Designing a minibinder against a Phytophthora GCR1-like domain

A phenylalanine at the end of a helix is the landmark of this site on the Phytophthora transcription activator GCR1-like domain-containing protein. Around it lie other aromatic rings, several acidic side chains and a short loop joining two further helices. Everything said here about structure and binding comes from computational prediction, not from measurement.

Target sequence: MLSKRPKDLYELWGEYEFGLNGLKPAKEFTAAERGANKFAYTRRKVFWDVVSAFVRTGFTSDVAIDKIYAAYGRQLSVTRILTALRTDKHQGGHPSLRL

Starting binder sequence: MTDLERNEQLFFQTLRTYFAHIFFRRQGAPQSKLERLRRKALRLAKQFQKLARKLLKDRGVTAAQKRHIRAQRGAVAGVKRAVS

This is the structural model for those sequences.
Amino acid sequence: MLSKRPKDLYELWGEYEFGLNGLKPAKEFTAAERGANKFAYTRRKVFWDVVSAFVRTGFTSDVAIDKIYAAYGRQLSVTRILTALRTDKHQGGHPSLRL
Amino acid sequence: MTDLERNEQLFFQTLRTYFAHIFFRRQGAPQSKLERLRRKALRLAKQFQKLARKLLKDRGVTAAQKRHIRAQRGAVAGVKRAVS
């Protein structure tokens, strides 16, 4: 089960890596568990994939999160940033987040 | 496990431990936990750096693999500075 409302992108990445609010890390979800939370998981996966790509390239995850905030603005909710990331993904990703 | 595989694991363990320090600090975790995470991240960063130096001198490691390790060194150096 995914957390209901991560407060910011740091919590959202922490949900993936460590789990949030007593839940297991989202990276450890089975296919069945992902299916049970398909909408929420799919939306959040766009963000988790962006941070993971930065880390594979040689950035720390906090720097990757800061780059995402710089691209969209810290005033946007987690939900609005996830929507923006998904929309931009259709066009090759936000220019400042392309690797 | 090969040295390349061990070095890759050290890289991700270092970054994961460093982010754990950031994440739990933001959650208000006790200073004792934060200090343990800081020390662990520093230890892992030093272990990574030692093995990376060995691999960068290894004639059996490809140029592409060495470029990848150098990029990872940049990130780990940043972690080491942050937790020192």

The binder is a helical protein of 84 residues. Its first helix lies across that phenylalanine, the target's F18, and its third passes the target's G58–T60 loop. Substitutions are always in the binder, and each mutant is made from and compared with the template, meaning the best design so far.

We begin with A75G, in the third helix, where the alanine grazes the target's G58, F59 and T60. Predicted engagement of the target by this mutant wanes sharply. The glycine stays near G58 and T60 but no longer reaches F59. So small a change in contact hardly explains the result; glycine's tendency to loosen a helix may contribute.

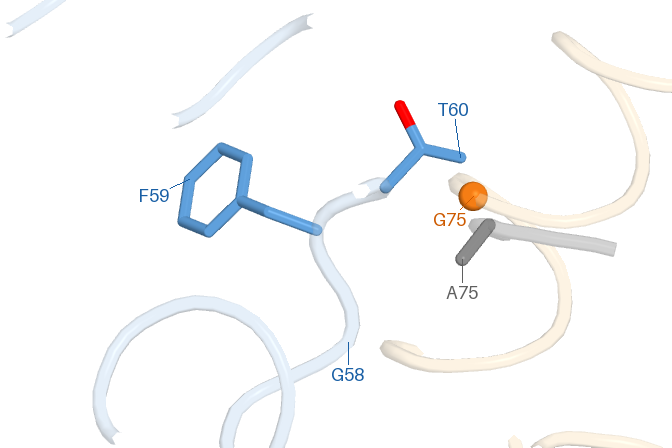
A75G beside the target's G58, F59 and T60, with the old side chain in gray, the new one in orange and target residues in blue. Only one of the repeated predictions is pictured each time, with dashes for its possible hydrogen bonds; the description keeps to bonds found in a majority of the models.

R16V replaces a first-helix arginine that forms a salt bridge with the target's E17, hydrogen bonds to its backbone and rests on F18, though close to the like-charged K27. In the model, R16V appears to impair binding severely. Valine keeps only the F18 contact, so reach and positive charge probably bring more than the nearby lysine costs.

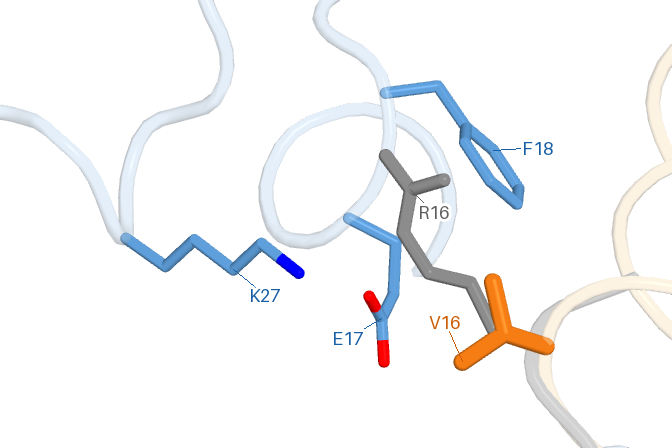
R16V with the target's E17, F18 and K27.

F23I alters the first-helix ring that lies against the target's G14, F18 and L20. For this mutant, predicted affinity falls far below the template's, and no reliable pose emerges. A glycine leaves a bare patch on the target helix that a flat ring can cover, and branched isoleucine is presumably a poor substitute.

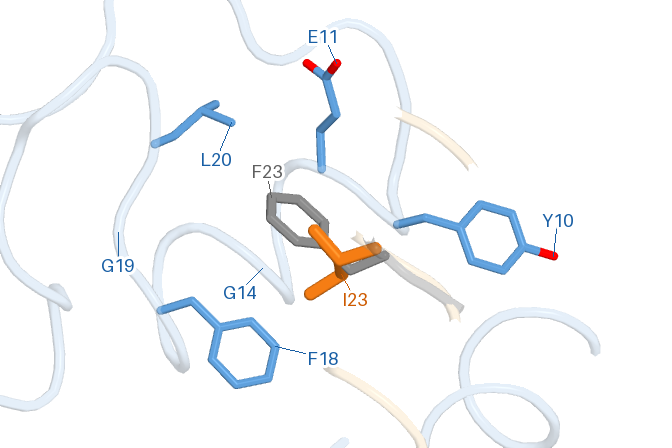
F23I laid onto the template's pose, with target residues including G14, F18 and L20.

One turn along, R26N exchanges an arginine that pairs with the target's D8 and leans on Y10. With R26N in place, computed binding falls steeply. The complex cannot be modelled with confidence, but a short, neutral amide is unlikely to reproduce the salt bridge.

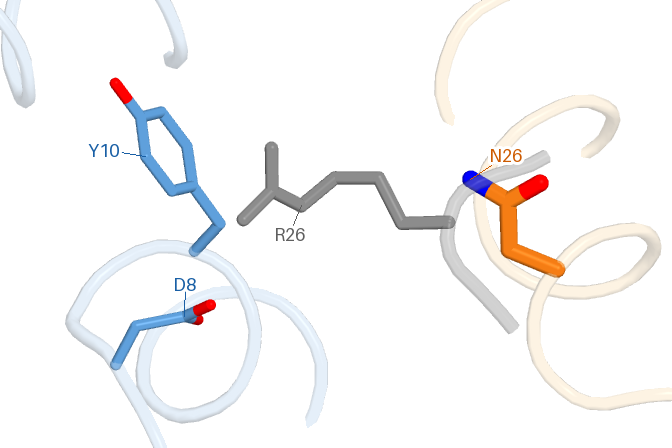
R26N with the target's D8 and Y10.

R25G and A45V come together, in the first and second helices, at positions that make no consistent contact with the target. This mutant is predicted to outperform the template. Neither new residue engages the target either, but the binder's Y18 now lies against the target's T60 and D62 and hydrogen bonds to D62. The effect seems indirect, perhaps a small resettling of the helices, and cannot be assigned to either substitution alone. Both are carried forward in the new template.

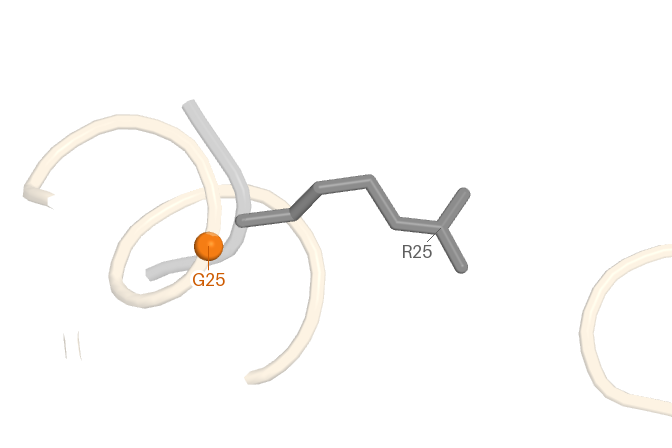
R25G, with no target residue near enough to be drawn.

Y18M changes that same tyrosine, on the target's T60 and D62, while Q27K changes a first-helix glutamine that hydrogen bonds to the target's E11. Modelled engagement drops a long way, leaving no trustworthy pose. Methionine has no hydroxyl to offer D62, and lysine, despite its complementary charge, may not meet E11 as the amide does. Either could be responsible.

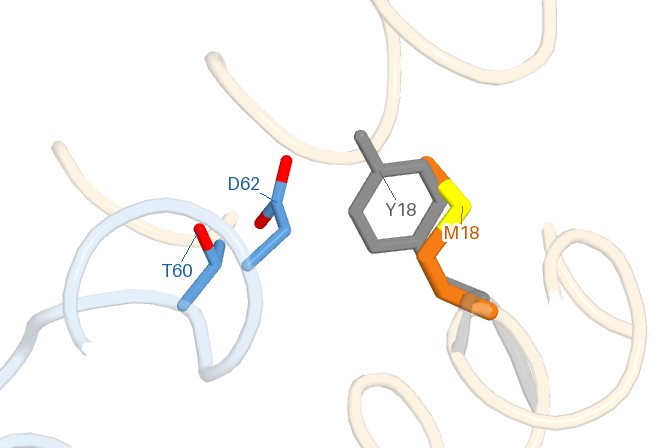
Y18M laid onto the template's pose, with the target's T60 and D62.

R26K revisits the arginine on the target's D8 and Y10, this time keeping the charge. The substitution appears to weaken predicted binding greatly. Lysine still lies on Y10, but the salt bridge to D8 is gone. Taken with R26N, this suggests that the position needs the length and broad guanidinium group of arginine.

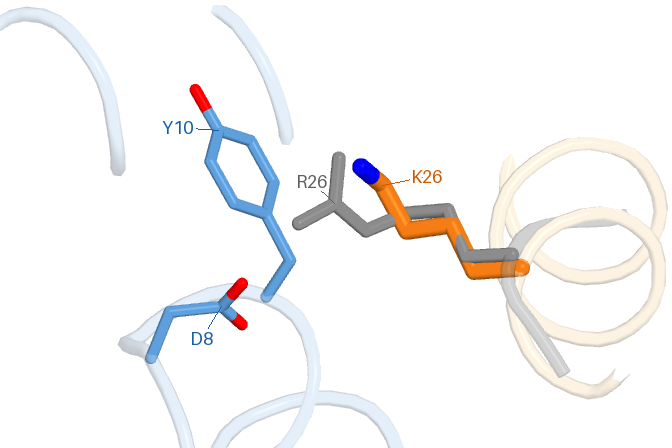
R26K with the target's D8 and Y10.

A20M enlarges a first-helix alanine that sits against the target's F18. Computed affinity relative to the template falls heavily. Methionine still touches F18, and the binder's A75 settles onto the target's G58, but the binder's F24 loses the hold it has on F18 in the template. The longer side chain probably crowds the packing around that ring.

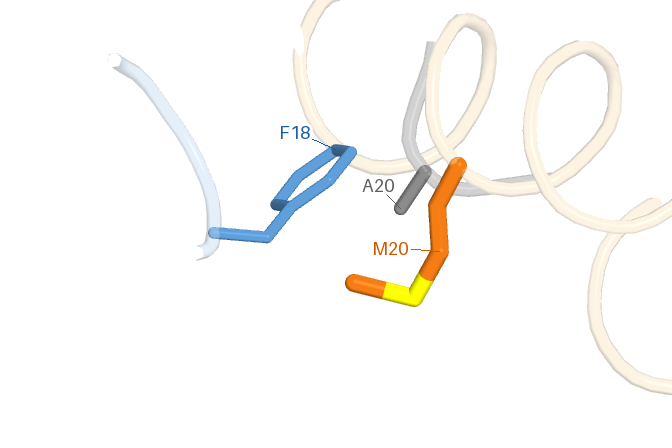
A20M with the target's F18.

F11K and H68S are made together. The first-helix F11 rests on the target's V55, and the third-helix H68 just brushes R56. With both in place, predicted binding is much lower. Lysine only skims V55 and R56, and serine makes no lasting contact. The binder's L15 also leaves the target's T60, and its Y18 loses the hydrogen bond to D62. Trading a hydrophobic ring for a positive charge beside an arginine is a plausible cause, though H68S may share the blame.

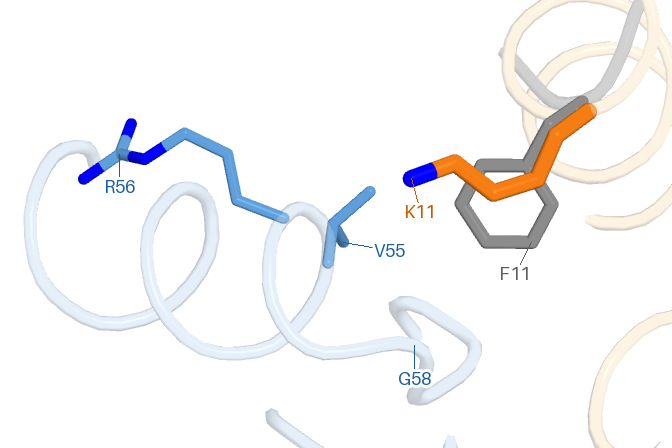
F11K with the target's V55, R56 and G58.

F23Y adds a hydroxyl to the ring covering the target's G14, F18 and L20. In the prediction, this binder badly underperforms the template. Tyrosine keeps those contacts, yet the binder's F24 comes off F18 and its Q27 loses the hydrogen bond to E11. The fit seems close enough that even one extra polar atom disturbs the neighbours.

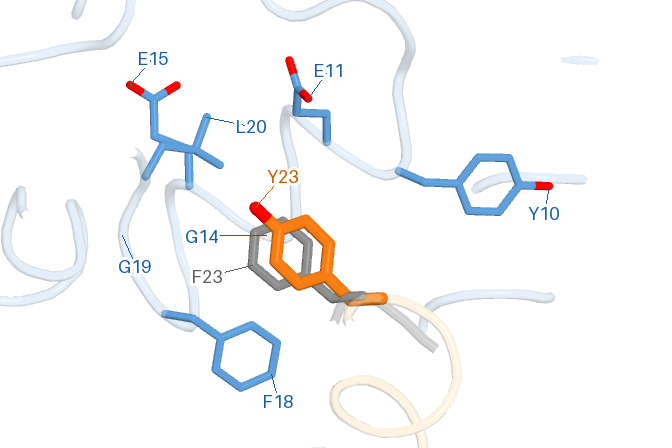
F23Y among target residues including E11, G14, F18 and L20.

R16I returns to the arginine that, in the current template, lies along the target's E17 and F18, near K27. Engagement is predicted to wane markedly, and the model finds no convincing placement. Like valine, isoleucine is branched close to the backbone and uncharged, so it probably cannot stand in for a long side chain beside a glutamate.

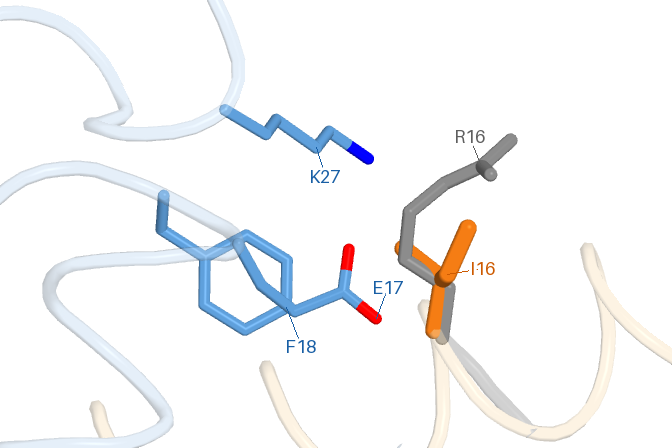
R16I laid onto the template's pose, with the target's E17, F18 and K27.

A20I and A75S change the alanines that touch the target's F18 and F59, respectively. Together they appear to do great harm to computed binding, and the pose becomes uncertain. Crowding at position 20 would agree with A20M, but the serine's share cannot be separated out.

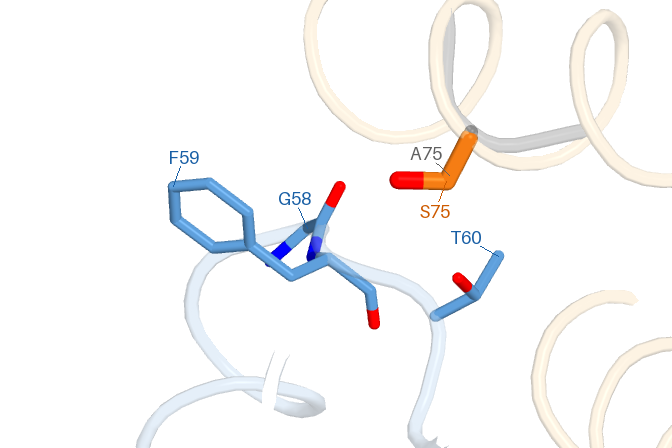
A75S laid onto the template's pose, with the target's G58, F59 and T60.

A71V sits in the third helix, where the alanine makes glancing contact with the target's T57 and G58. For this mutant, predicted affinity stays about level. Valine touches the same residues just as lightly, suggesting a peripheral position with room to spare and little to gain. The template keeps its alanine.

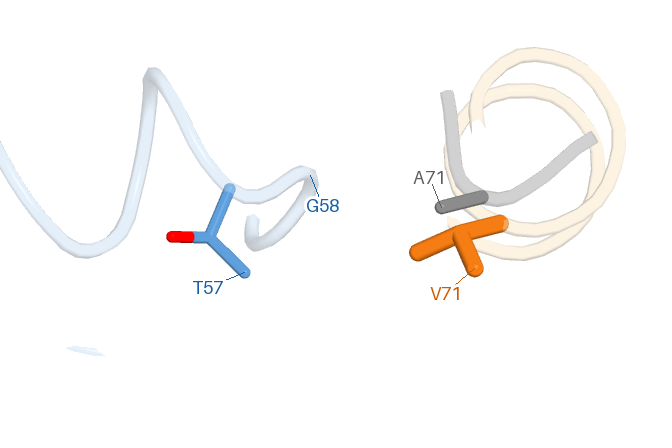
A71V with the target's T57 and G58.

A20W and R26L alter the alanine against the target's F18 and the arginine on its D8 and Y10. With this pair in place, modelled binding falls a great deal and no dependable pose remains. Tryptophan is very bulky for an alanine's place, and leucine cannot form a salt bridge. Given the earlier single substitutions, either might be enough.

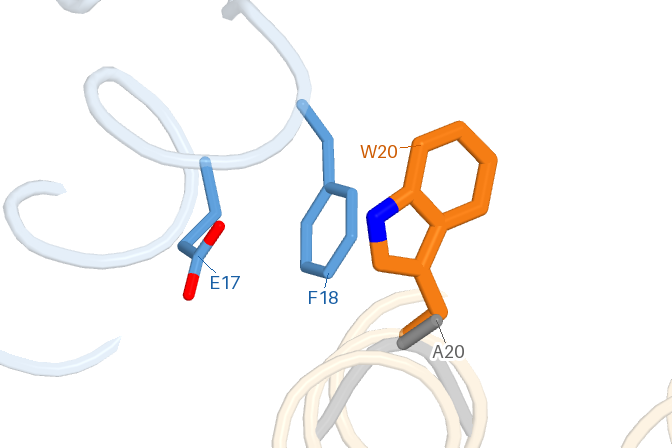
A20W laid onto the template's pose, with the target's E17 and F18.

F12W and I22F enlarge first-helix residues that rest on the target's V55 and D62, respectively. The mutant is predicted to fall well short of the template. Yet tryptophan adds the target's R56, and phenylalanine adds Y10. The binder's F19 also reaches the target's S61, its A71 settles on T57, and its A75 forms a backbone hydrogen bond with G58. Only the hydrogen bond from the binder's Q27 to E11 is lost. The contacts do not readily explain the outcome, and a more extensive interface need not be a better one.

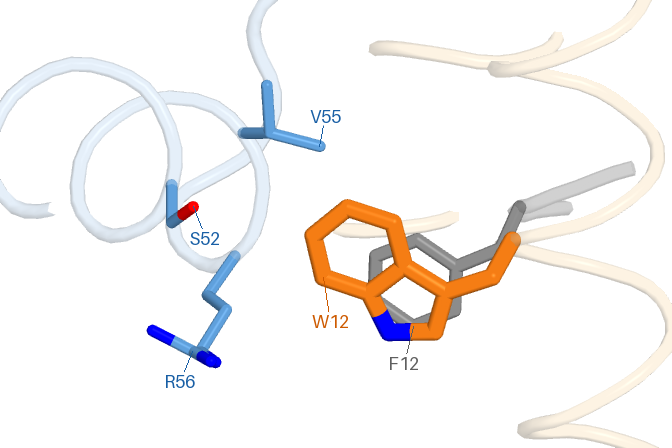
F12W with the target's S52, V55 and R56.

F23L puts another aliphatic side chain in place of the ring on the target's G14, F18 and L20. Computed engagement wanes steeply. The binder shifts, leaving leucine barely in reach of the target's T60, while the binder's F24 leaves F18 and its R26 parts from D8. With isoleucine and tyrosine also faring poorly, phenylalanine's particular shape seems to hold the helix in register.

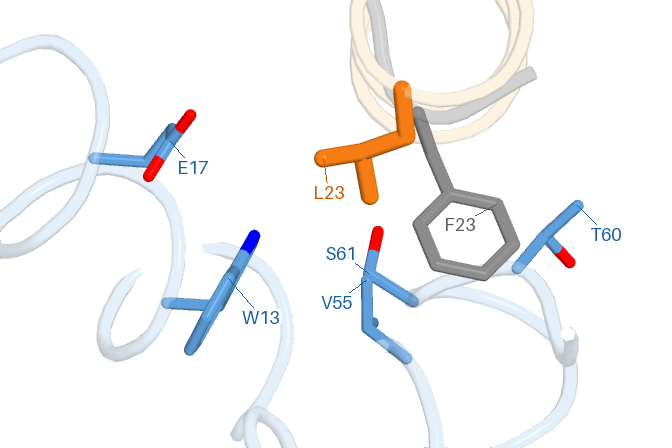
F23L with the old binder laid onto the new pose, near the target's W13, E17, V55, T60 and S61.

L15N makes a polar residue of the first-helix leucine that rests on the target's T60. L15N appears to improve predicted binding. Asparagine keeps T60, adds V55 and hydrogen bonds to both the backbone and the side chain of S61. The binder's F19 gains S61 while leaving the target's F18, and the binder's Y18 leaves T60. S61 begins a target helix, where backbone groups often lack partners, so a small amide probably satisfies what leucine could only cover. This mutant becomes the template.

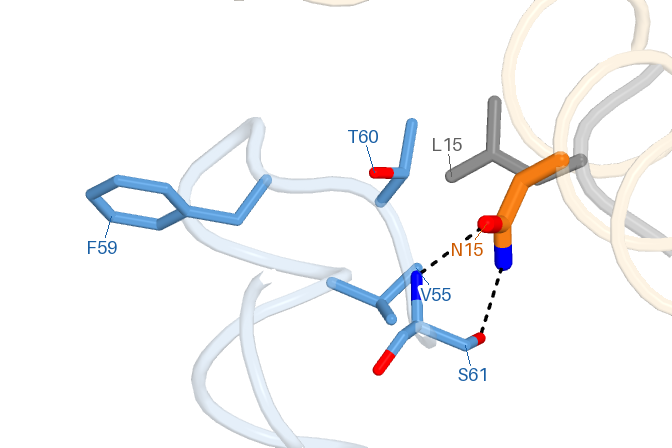
L15N with the target's V55, F59, T60 and S61.

F24I and A75N change a first-helix ring on the target's F18 and the third-helix alanine that grazes G58 and T60. Relative to the template, expected affinity is essentially unchanged. Isoleucine loses touch with the target, while asparagine hydrogen bonds to the G58 backbone and lies against F59. The binder's F11 moves from the target's V55 to F59 and T60, its R16 stops packing on E17, and its Y18 loses the hydrogen bond to D62. Gains and losses may cancel, and neither substitution is kept.

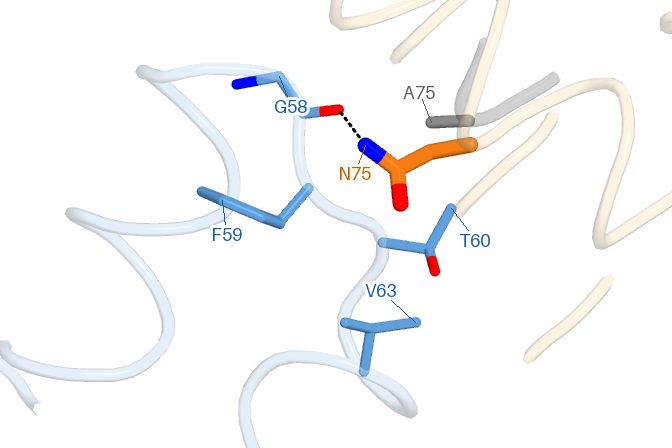
A75N with the target's G58, F59, T60 and V63.

F19L shrinks a first-helix ring nestled among the target's Y10, W13, S61, D62 and I65. With F19L in place, predicted binding falls sharply. Leucine keeps W13 and S61 and picks up F18, but loses Y10, D62 and I65. It is probably too small to span the space between the target's helices.

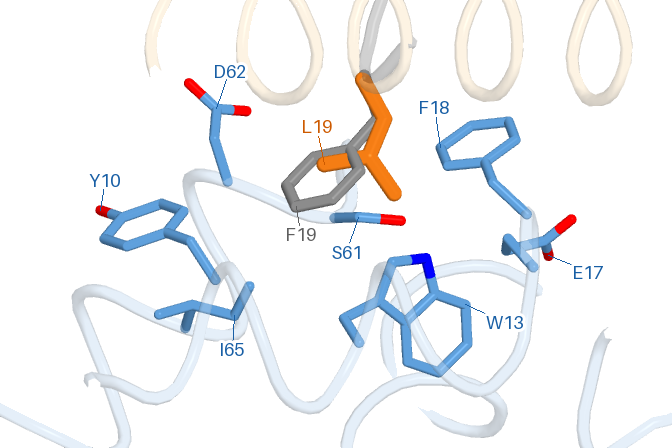
F19L among target residues including Y10, W13, F18, S61, D62 and I65.

The best design overall carries L15N, R25G and A45V. It has a confidently modelled interface and is predicted to bind far better than the starting design.

Final binder sequence: MTDLERNEQLFFQTNRTYFAHIFFGRQGAPQSKLERLRRKALRLVKQFQKLARKLLKDRGVTAAQKRHIRAQRGAVAGVKRAVS

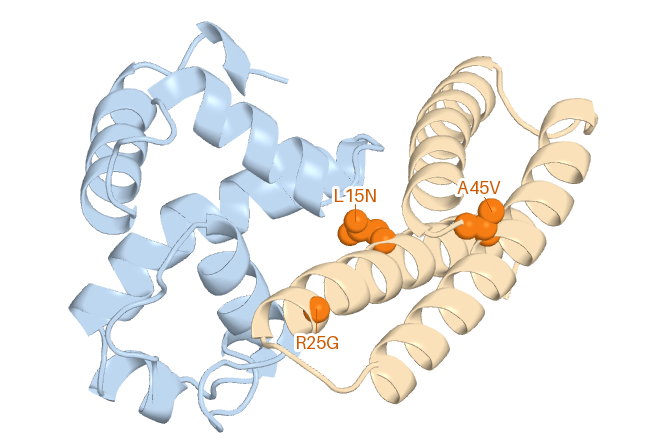
The final complex, with the target in pale blue, the binder in pale orange and side chains that differ from the start as orange spheres.

The predictions favor a binder whose first helix carries the interface. At its centre they favor phenylalanine at 19, against the target's Y10, W13 and I65, and at 23, over G14, F18 and L20, with a small alanine at 20 leaving room for the target's F18. Around that core they favor arginine at 16 for the target's E17, arginine at 26 for D8, and asparagine at 15 for S61. The binder's F11, F12, Y18, I22 and Q27 also make contacts and seem worth keeping, although they were changed only in paired substitutions. The third helix touches more lightly, tolerating valine at 71 and, at least alongside F24I, asparagine at 75.

The predictions argue against leucine at 19, aliphatic or hydroxylated replacements at 23, bulk at 20, branched hydrophobic residues at 16 and glycine at 75. At 26, even lysine falls short. In these models the target responds to close fit and well-placed polar groups more than to added bulk.